The target is the bacterial large ribosomal subunit protein bL21.

Target sequence: MYAVIESGGKQHRVVEGETLKLEKIDVPTGGSIEFDRVLLIGGDSVKIGTPLVAGGKVTAEVVAHGRHGKIKIVKFNRRKHYRRETGHRQWYTEVKITGITA

Starting nanobody, numbered sequentially along the chain: QVQLVESGGGLVQPGGSLRLSCAASGFTFDDLMNYWVRQAPGKGPEWLSHMEPNSDNSKYTDSVKGRFTISRDNAKNTLYLQMNSLKPDDTAVYYCVAINLGEPVEIYWGQGTQVTVSS

In silico complex, binder last:
Amino acid sequence: MYAVIESGGKQHRVVEGETLKLEKIDVPTGGSIEFDRVLLIGGDSVKIGTPLVAGGKVTAEVVAHGRHGKIKIVKFNRRKHYRRETGHRQWYTEVKITGITA
Amino acid sequence: QVQLVESGGGLVQPGGSLRLSCAASGFTFDDLMNYWVRQAPGKGPEWLSHMEPNSDNSKYTDSVKGRFTISRDNAKNTLYLQMNSLKPDDTAVYYCVAINLGEPVEIYWGQGTQVTVSS
Repeated sequence: MYAVIESGGKQHRVVEGETLKLEKIDVPTGGSIEFDRVLLIGGDSVKIGTPLVAGGKVTAEVVAHGRHGKIKIVKFNRRKHYRRETGHRQWYTEVKITGITA
Repeated sequence: QVQLVESGGGLVQPGGSLRLSCAASGFTFDDLMNYWVRQAPGKGPEWLSHMEPNSDNSKYTDSVKGRFTISRDNAKNTLYLQMNSLKPDDTAVYYCVAINLGEPVEIYWGQGTQVTVSS
């Protein structure tokens, strides 16, 4: 069973027990998160949202917060303003999916 | 441009049969998840059946199992729903849906075809 959630303006396909990195969420490590923007729940049976699945929820636990590592996005003129500004690198929240509820 | 076009709906008596077709352009059905979904008046959408990419495997919700058959003709890029032993409770708008489970997830809906089962 899997779900598609919307978080940080992006869609993520998730399964229970998976860890994934999301846009920063202001919840301390070990805290719980409930995602209520569920677009799809799939598996042996399927629920499809129009746009959201009614009663759809995905629960998760915050594992860590961090910054994206040495991976650089090559952009036009990026070295002009941002080459040394560590505070401008994207923060992420790593979560473990604990449950998918239809 | 991605497009899904359903056809084959109409009025049928209880116990009758209909075959719905869904022609796709702008993508290949065999590459995506393929679904039939219906929505009856005053109810939320109900998943009926699906086929997975690159597979003949199909799944059905309990209420249509044994009566409805999903199939795919890759040469015609067309998805079908054969509906037998139709009941008044099957009256709904039937939608063809294709889903790319990539990143980002993309969901394509047809415009729907009306099926009415009535004496």

All structures and outcomes described here are computational predictions, and none has been measured in an experiment.

## Step 1: Ile99→Asn

With Ile99→Asn, the binder is predicted to hold the target about as firmly as before. The change replaces a branched hydrocarbon in CDR3 with a polar amide. Neither sequence settles into a reliable position on the target, so there are no contacts to compare, and the starting sequence remains the working design.

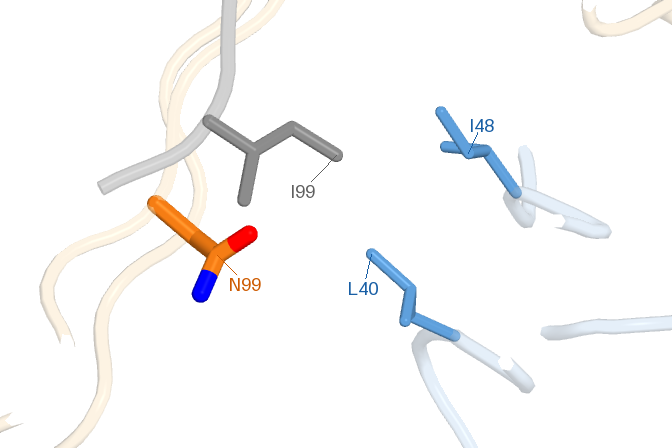
Ile99→Asn near target Leu40 and Ile48, with the old side chain in gray, the new one in orange and target residues in blue. Here and below, any dashes link polar atoms that lie close in one sampled model; the description keeps to bonds found in a majority of the models.

## Step 2: Tyr35→Thr/Leu101→Phe/Val105→Gly

Modelled binding after Tyr35→Thr/Leu101→Phe/Val105→Gly moves downward. CDR1 loses an aromatic ring, while CDR3 gains one and gives up a small hydrophobic side chain. The binding geometry stays uncertain and offers no explanation, and the changes are dropped.

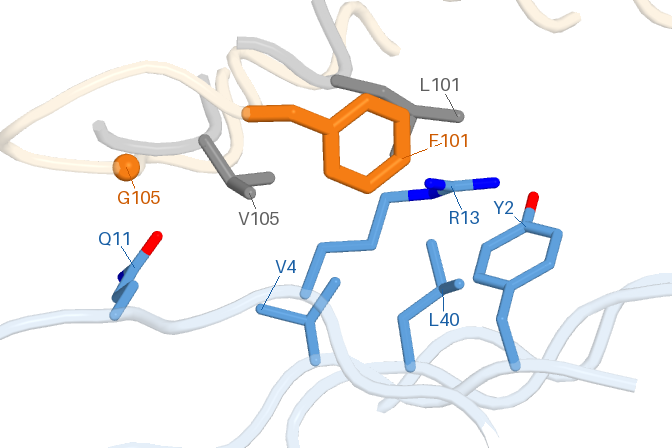
Leu101→Phe/Val105→Gly, with target Tyr2, Val4, Gln11, Arg13 and Leu40.

## Step 3: Tyr35→Arg

For Tyr35→Arg, the prediction is worse. A flexible, positively charged side chain replaces the CDR1 ring, again without a dependable pose. Because the change is made alone, it suggests that tyrosine suits this position better, though no contact shows why. Tyr35 stays.

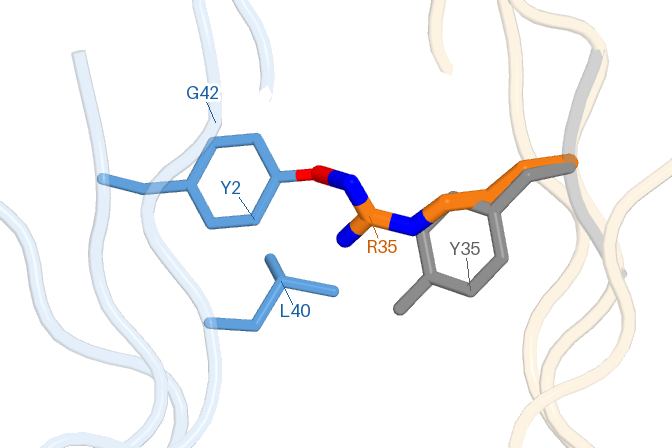
Tyr35→Arg near target Tyr2, Leu40 and Gly42, with the old binder superposed on the new pose.

## Step 4: Tyr35→Thr/Leu101→Tyr/Val105→Lys

With Tyr35→Thr/Leu101→Tyr/Val105→Lys, the binder is expected to hold the target less firmly. Its placement remains unresolved. Removal of Tyr35 is common to this step and the previous two, but the new ring and charge in CDR3 could also contribute. None of the changes is kept.

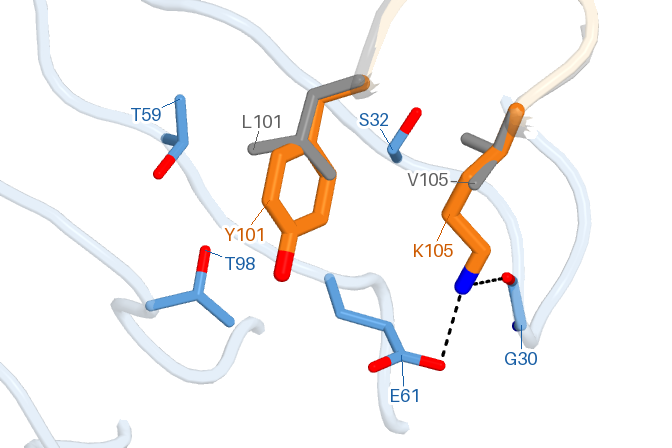
Leu101→Tyr/Val105→Lys with target Gly30, Ser32, Thr59, Glu61 and Thr98, the old binder superposed on the new pose.

## Step 5: Pro104→Gly

After Pro104→Gly, computed binding shows no clear movement either way. Exchanging rigid proline for glycine should loosen the CDR3 backbone, but no well-defined complex emerges. The starting sequence is still the working design.

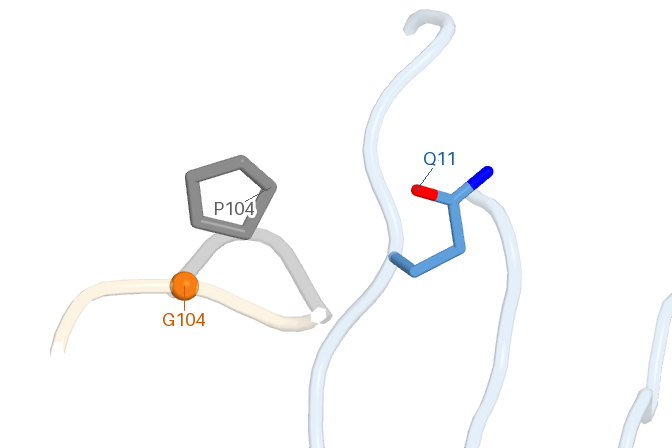
Pro104→Gly near target Gln11, with the old binder superposed on the new pose.

## Step 6: Ile99→Leu

For Ile99→Leu, the prediction is far better. The binder now takes up a defined position, with Leu99 resting against Val4 and Leu40, hydrophobic strand residues of the target. In this pose the binder's Tyr35 hydrogen-bonds to target Tyr2 and lies against target Val46, which may account for the earlier cost of replacing it.

Leucine and isoleucine are isomers, but leucine branches one carbon farther from the backbone. Since neither isoleucine nor the similarly shaped, polar asparagine yields a defined complex, the site appears to need both leucine's shape and its nonpolar character. This variant becomes the working design.

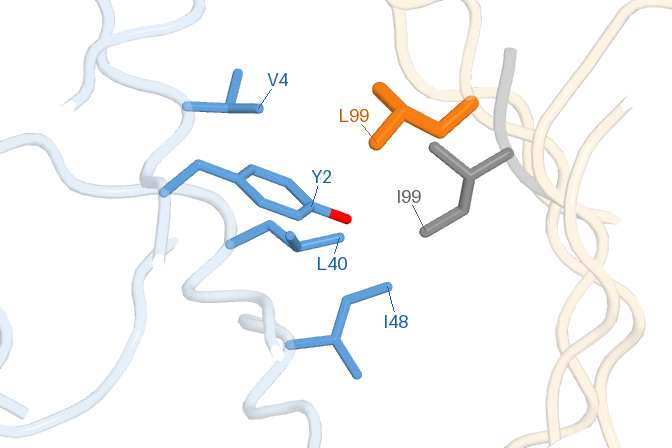
Ile99→Leu, with target Tyr2, Val4, Leu40 and Ile48.

## Step 7: Tyr35→Asp/Val97→Thr/Leu99→Tyr

With Tyr35→Asp/Val97→Thr/Leu99→Tyr, the binder is predicted to hold the target far less firmly, and its pose becomes uncertain. In the working design, Tyr35 engages target Tyr2 and Val46, Val97 meets target Ile48, and Leu99 covers target Val4 and Leu40. The changes bring a charge, a hydroxyl and a bulky ring to this largely nonpolar surface. Any could be responsible, and all are discarded.

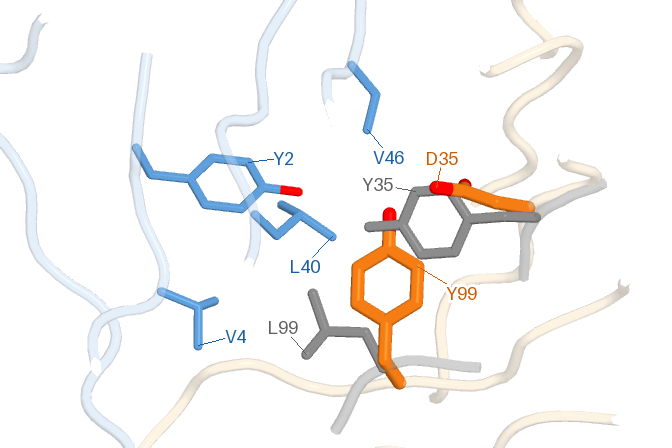
Tyr35→Asp/Leu99→Tyr superposed on the earlier design's pose, with target Tyr2, Val4, Leu40 and Val46.

## Step 8: Tyr35→Ser/Glu106→Thr/Ile107→Pro

Modelled binding after Tyr35→Ser/Glu106→Thr/Ile107→Pro falls steeply, leaving no reliable complex. Serine retains a hydroxyl but probably lacks the reach of Tyr35 toward target Tyr2 and Val46. In CDR3, Glu106 only grazes target Gln11 before the change, whereas Ile107 sits against target Leu39, and proline may distort the backbone there. These effects cannot be separated, and the working design stands.

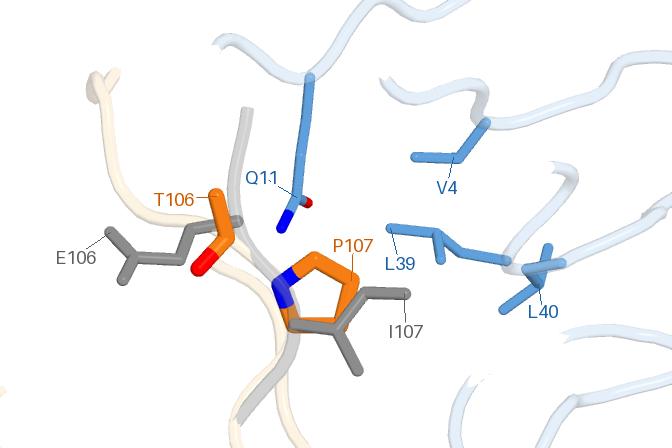
Glu106→Thr/Ile107→Pro superposed on the earlier design's pose, with target Val4, Gln11, Leu39 and Leu40.

## Step 9: His50→Met/Leu101→Glu/Val105→Arg

For His50→Met/Leu101→Glu/Val105→Arg, the prediction is far worse, and the defined pose is lost. Beforehand, His50 in CDR2 lightly brushes target Gly43, Asp44 and Val46, Leu101 leans on target Arg13, and Val105 fits against target Val4, Gln11 and His12. Glutamate might in principle pair with that arginine, but a large charged residue could be hard to accommodate in the space of Val105. No single cause is established, and the set is rejected.

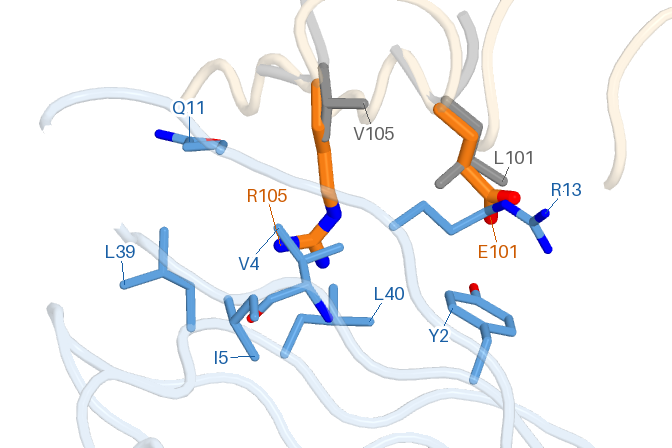
Leu101→Glu/Val105→Arg superposed on the earlier design's pose, with target residues including Val4, Gln11 and Arg13.

## Step 10: Met33→Glu/Asn57→Asp/Ile107→Leu

With Met33→Glu/Asn57→Asp/Ile107→Leu, the binder is expected to hold the target more firmly. Where Met33 in CDR1 makes only glancing contact with target Tyr2, Glu33 hydrogen-bonds to it and forms a salt bridge with target Arg13. Position 107 shifts its packing from target Leu39 to Leu40 and gains a backbone hydrogen bond to target Gln11. Position 57 in CDR2 makes no lasting contact in either form.

The surrounding interface also adjusts. Binder Tyr35, His50 and Glu106 gain packing against target Leu40, Val46 and Gln11, respectively, while binder Leu99 loses target Leu40 and binder Val105 loses target Val4. The new polar bonds plausibly help, but the gain belongs to the changes as a group, and all three enter the working design.

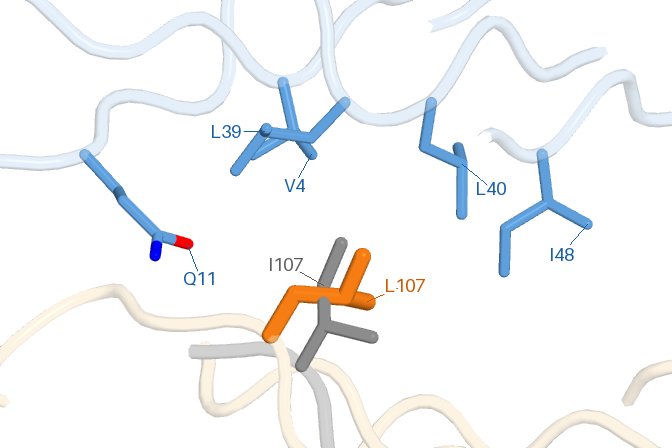
Ile107→Leu, with target Val4, Gln11, Leu39, Leu40 and Ile48.

## Step 11: Tyr35→Leu/Glu106→Asp/Leu107→Tyr

After Tyr35→Leu/Glu106→Asp/Leu107→Tyr, computed binding drops sharply and the binder can no longer be placed reliably. Leucine at 35 cannot hydrogen-bond to target Tyr2, aspartate at 106 has less reach toward target Gln11, and tyrosine at 107 may crowd target Leu40. Each is a possible cause, and none is retained.

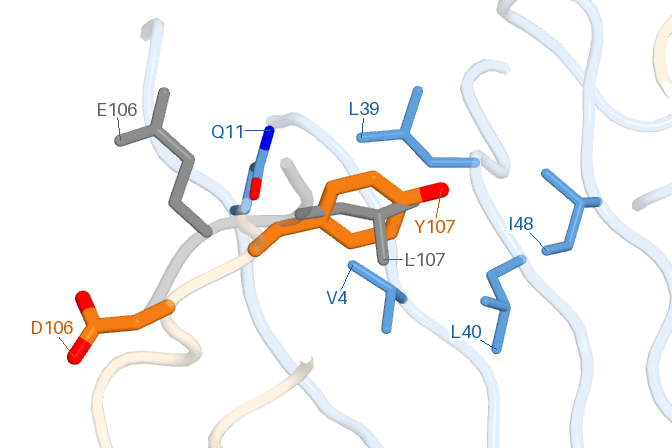
Glu106→Asp/Leu107→Tyr, with target Val4, Gln11, Leu39, Leu40 and Ile48.

## Step 12: Val105→Leu

For Val105→Leu, the prediction is essentially unchanged. Leucine preserves valine's contacts with target Gln11 and His12 and extends to target Arg13. The position seems to have room for a larger hydrophobic residue without rewarding it, so Val105 stays.

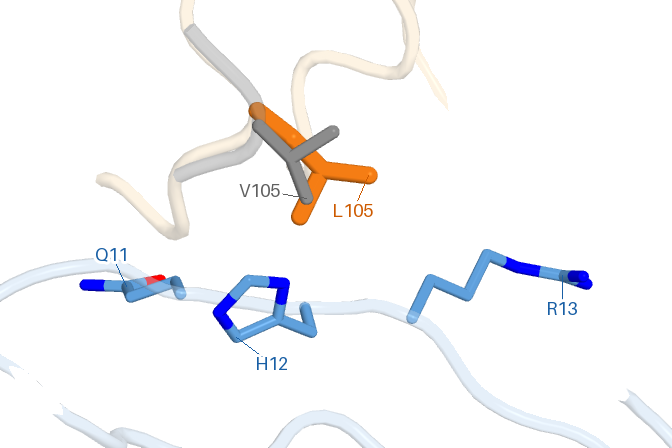
Val105→Leu, with target Gln11, His12 and Arg13.

## Step 13: Val105→Ser

With Val105→Ser, the binder is predicted to hold the target less firmly. Serine still meets target His12 but loses target Gln11, as does the neighbouring binder residue Glu106. Together with the leucine result, this suggests that position 105 needs some nonpolar bulk to keep this part of CDR3 seated. Valine is retained.

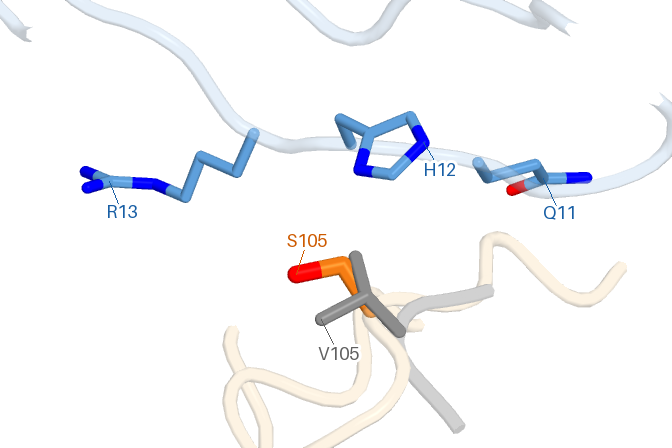
Val105→Ser, with target Gln11, His12 and Arg13.

## Step 14: Glu106→Arg

Modelled binding after Glu106→Arg moves upward. Both side chains lie against target Gln11, and arginine forms no new salt bridge. Elsewhere, the binder's framework residue Pro45 gains contact with target Gly49, while binder Val105 loses target Gln11. Arginine's length or charge may favor a slightly different seating, although the contacts do not settle the reason. Arg106 joins the working design.

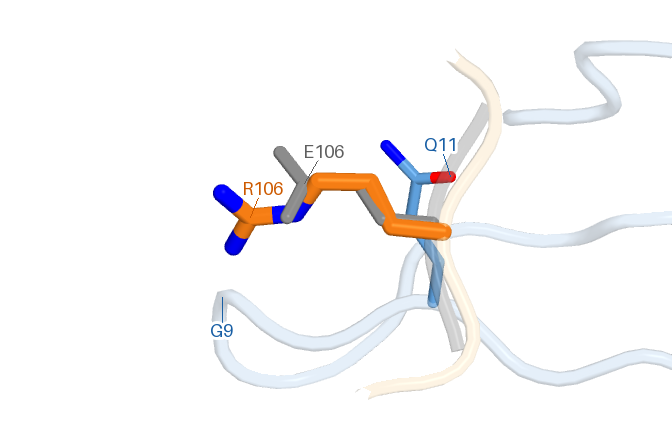
Glu106→Arg, with target Gly9 and Gln11.

## Step 15: Val97→Pro/Leu99→Val/Arg106→Ile

For Val97→Pro/Leu99→Val/Arg106→Ile, the prediction is far worse, with no dependable pose. In the working design, Val97 contacts target Ile48, Leu99 target Val4 and Arg13, and Arg106 target Gln11. Proline may disturb the strand entering CDR3, and valine at 99 restores the early branching of the original isoleucine. Neither explanation can be separated from the loss of Arg106, and the changes are set aside.

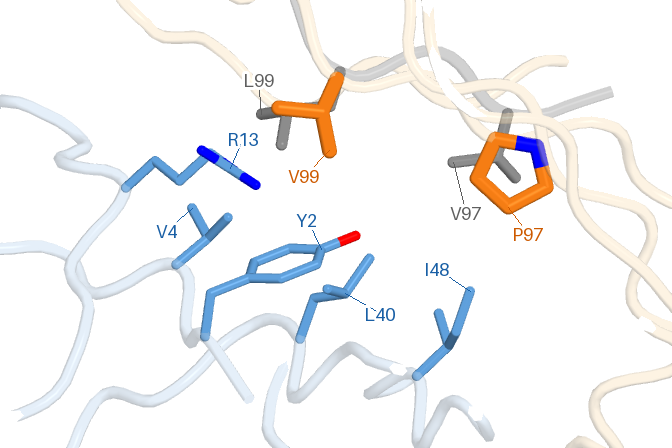
Val97→Pro/Leu99→Val, with target Tyr2, Val4, Arg13, Leu40 and Ile48.

## Step 16: Glu33→Trp

With Glu33→Trp, the binder is expected to hold the target less firmly. Tryptophan rests against target Tyr2 but gives up the hydrogen bond to it and the salt bridge with target Arg13. Binder His50 also loses target Val46, and new contacts from binder Leu101 to target Arg13 and binder Val105 to target Gln11 do not compensate. A bulky ring appears less suited to this polar site than a carboxylate, and Glu33 stays.

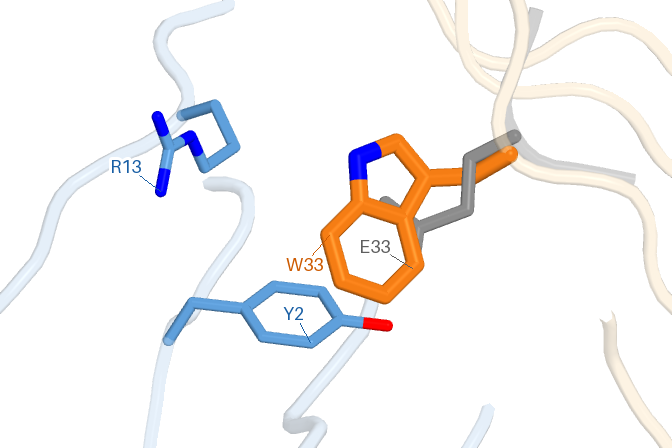
Glu33→Trp, with target Tyr2 and Arg13.

## Step 17: Glu33→Asp/Pro53→Ala/Ser55→Gly

After Glu33→Asp/Pro53→Ala/Ser55→Gly, computed binding stays roughly level. The shorter aspartate only skims target Tyr2 and Arg13, and the salt bridge between binder Lys59 and target Asp44 disappears. Positions 53 and 55 in CDR2 have no persistent target contact before or after.

The contacts do not explain why these losses cost so little. Unless the CDR2 changes compensate, the bonds made by Glu33 are dispensable, and tryptophan's penalty may owe more to its bulk or lack of charge. The working design is unchanged.

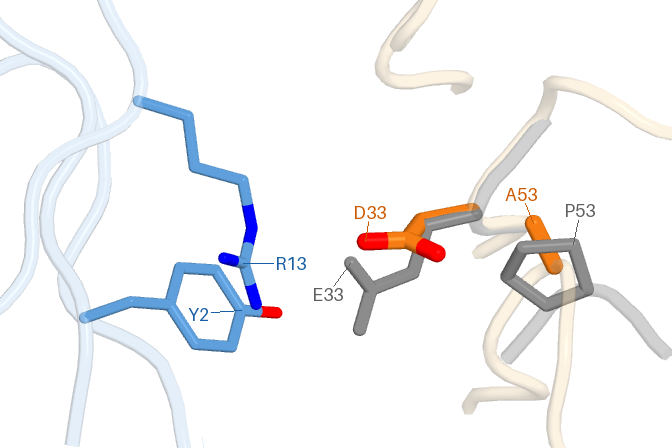
Glu33→Asp/Pro53→Ala, with target Tyr2 and Arg13.

## Step 18: Arg106→Asp

For Arg106→Asp, the prediction is far worse. Aspartate scarcely reaches target Gln11, and binder Pro45 loses target Gly49, although binder Leu101 gains target Arg13. Arginine thus outperforms both acidic residues, and the shorter acid carries the larger penalty. Reach probably matters, perhaps together with charge. Arg106 is retained.

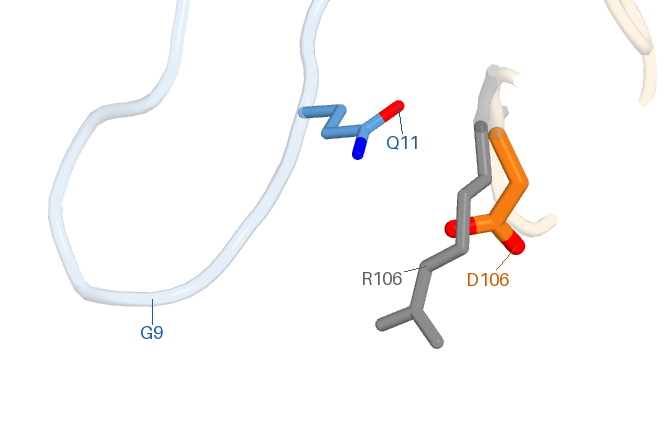
Arg106→Asp, with target Gly9 and Gln11.

## The resulting design and its interface

The best design is that of step 14, carrying Met33→Glu/Asn57→Asp/Ile99→Leu/Glu106→Arg/Ile107→Leu. It is predicted to bind far better than the starting nanobody, with a confidently modelled interface.

Final sequence: QVQLVESGGGLVQPGGSLRLSCAASGFTFDDLENYWVRQAPGKGPEWLSHMEPNSDDSKYTDSVKGRFTISRDNAKNTLYLQMNSLKPDDTAVYYCVALNLGEPVRLYWGQGTQVTVSS

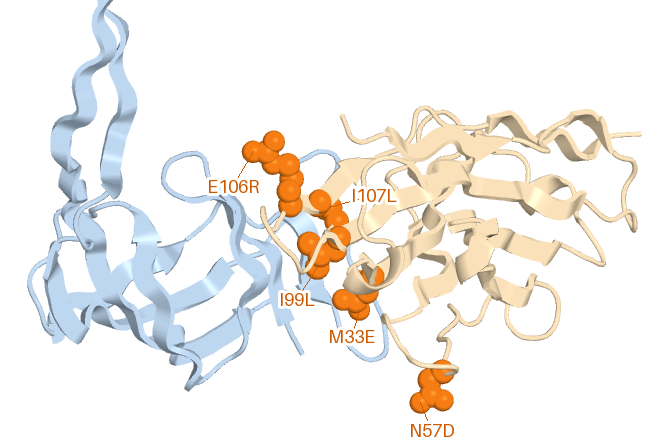
The whole final complex, with the target in pale blue, the binder in pale orange and side chains that differ from the start as orange spheres.

The predictions favor a binder that covers the target's hydrophobic Val4, Leu40, Val46 and Ile48 with closely fitting side chains. Leucine at binder position 99, against target Val4 and Arg13, has the clearest support. Binder Tyr35 supplies a ring for target Leu40 and Val46 and a hydrogen bond to target Tyr2, while binder Leu107 adds packing on target Leu40 and a backbone bond to target Gln11. Binder Val97 and the framework residues Val37, Pro45, Trp47 and Trp109, together with His50, cover the target loop from Ser45 to Thr50, although none is tested alone.

At the more polar edge, the predictions favor valine or leucine at binder position 105 beside target His12, and a long side chain at 106 beside target Gln11, with arginine the best tried. An acidic residue suits position 33 near target Tyr2 and Arg13, though neither its salt bridge nor that of binder Lys59 with target Asp44 appears essential. The predictions disfavor tryptophan at 33, isoleucine or asparagine at 99, serine at 105, aspartate at 106 and every tested replacement of Tyr35. Prolines at 97 and 107 also warrant caution, though they are tried only alongside other changes.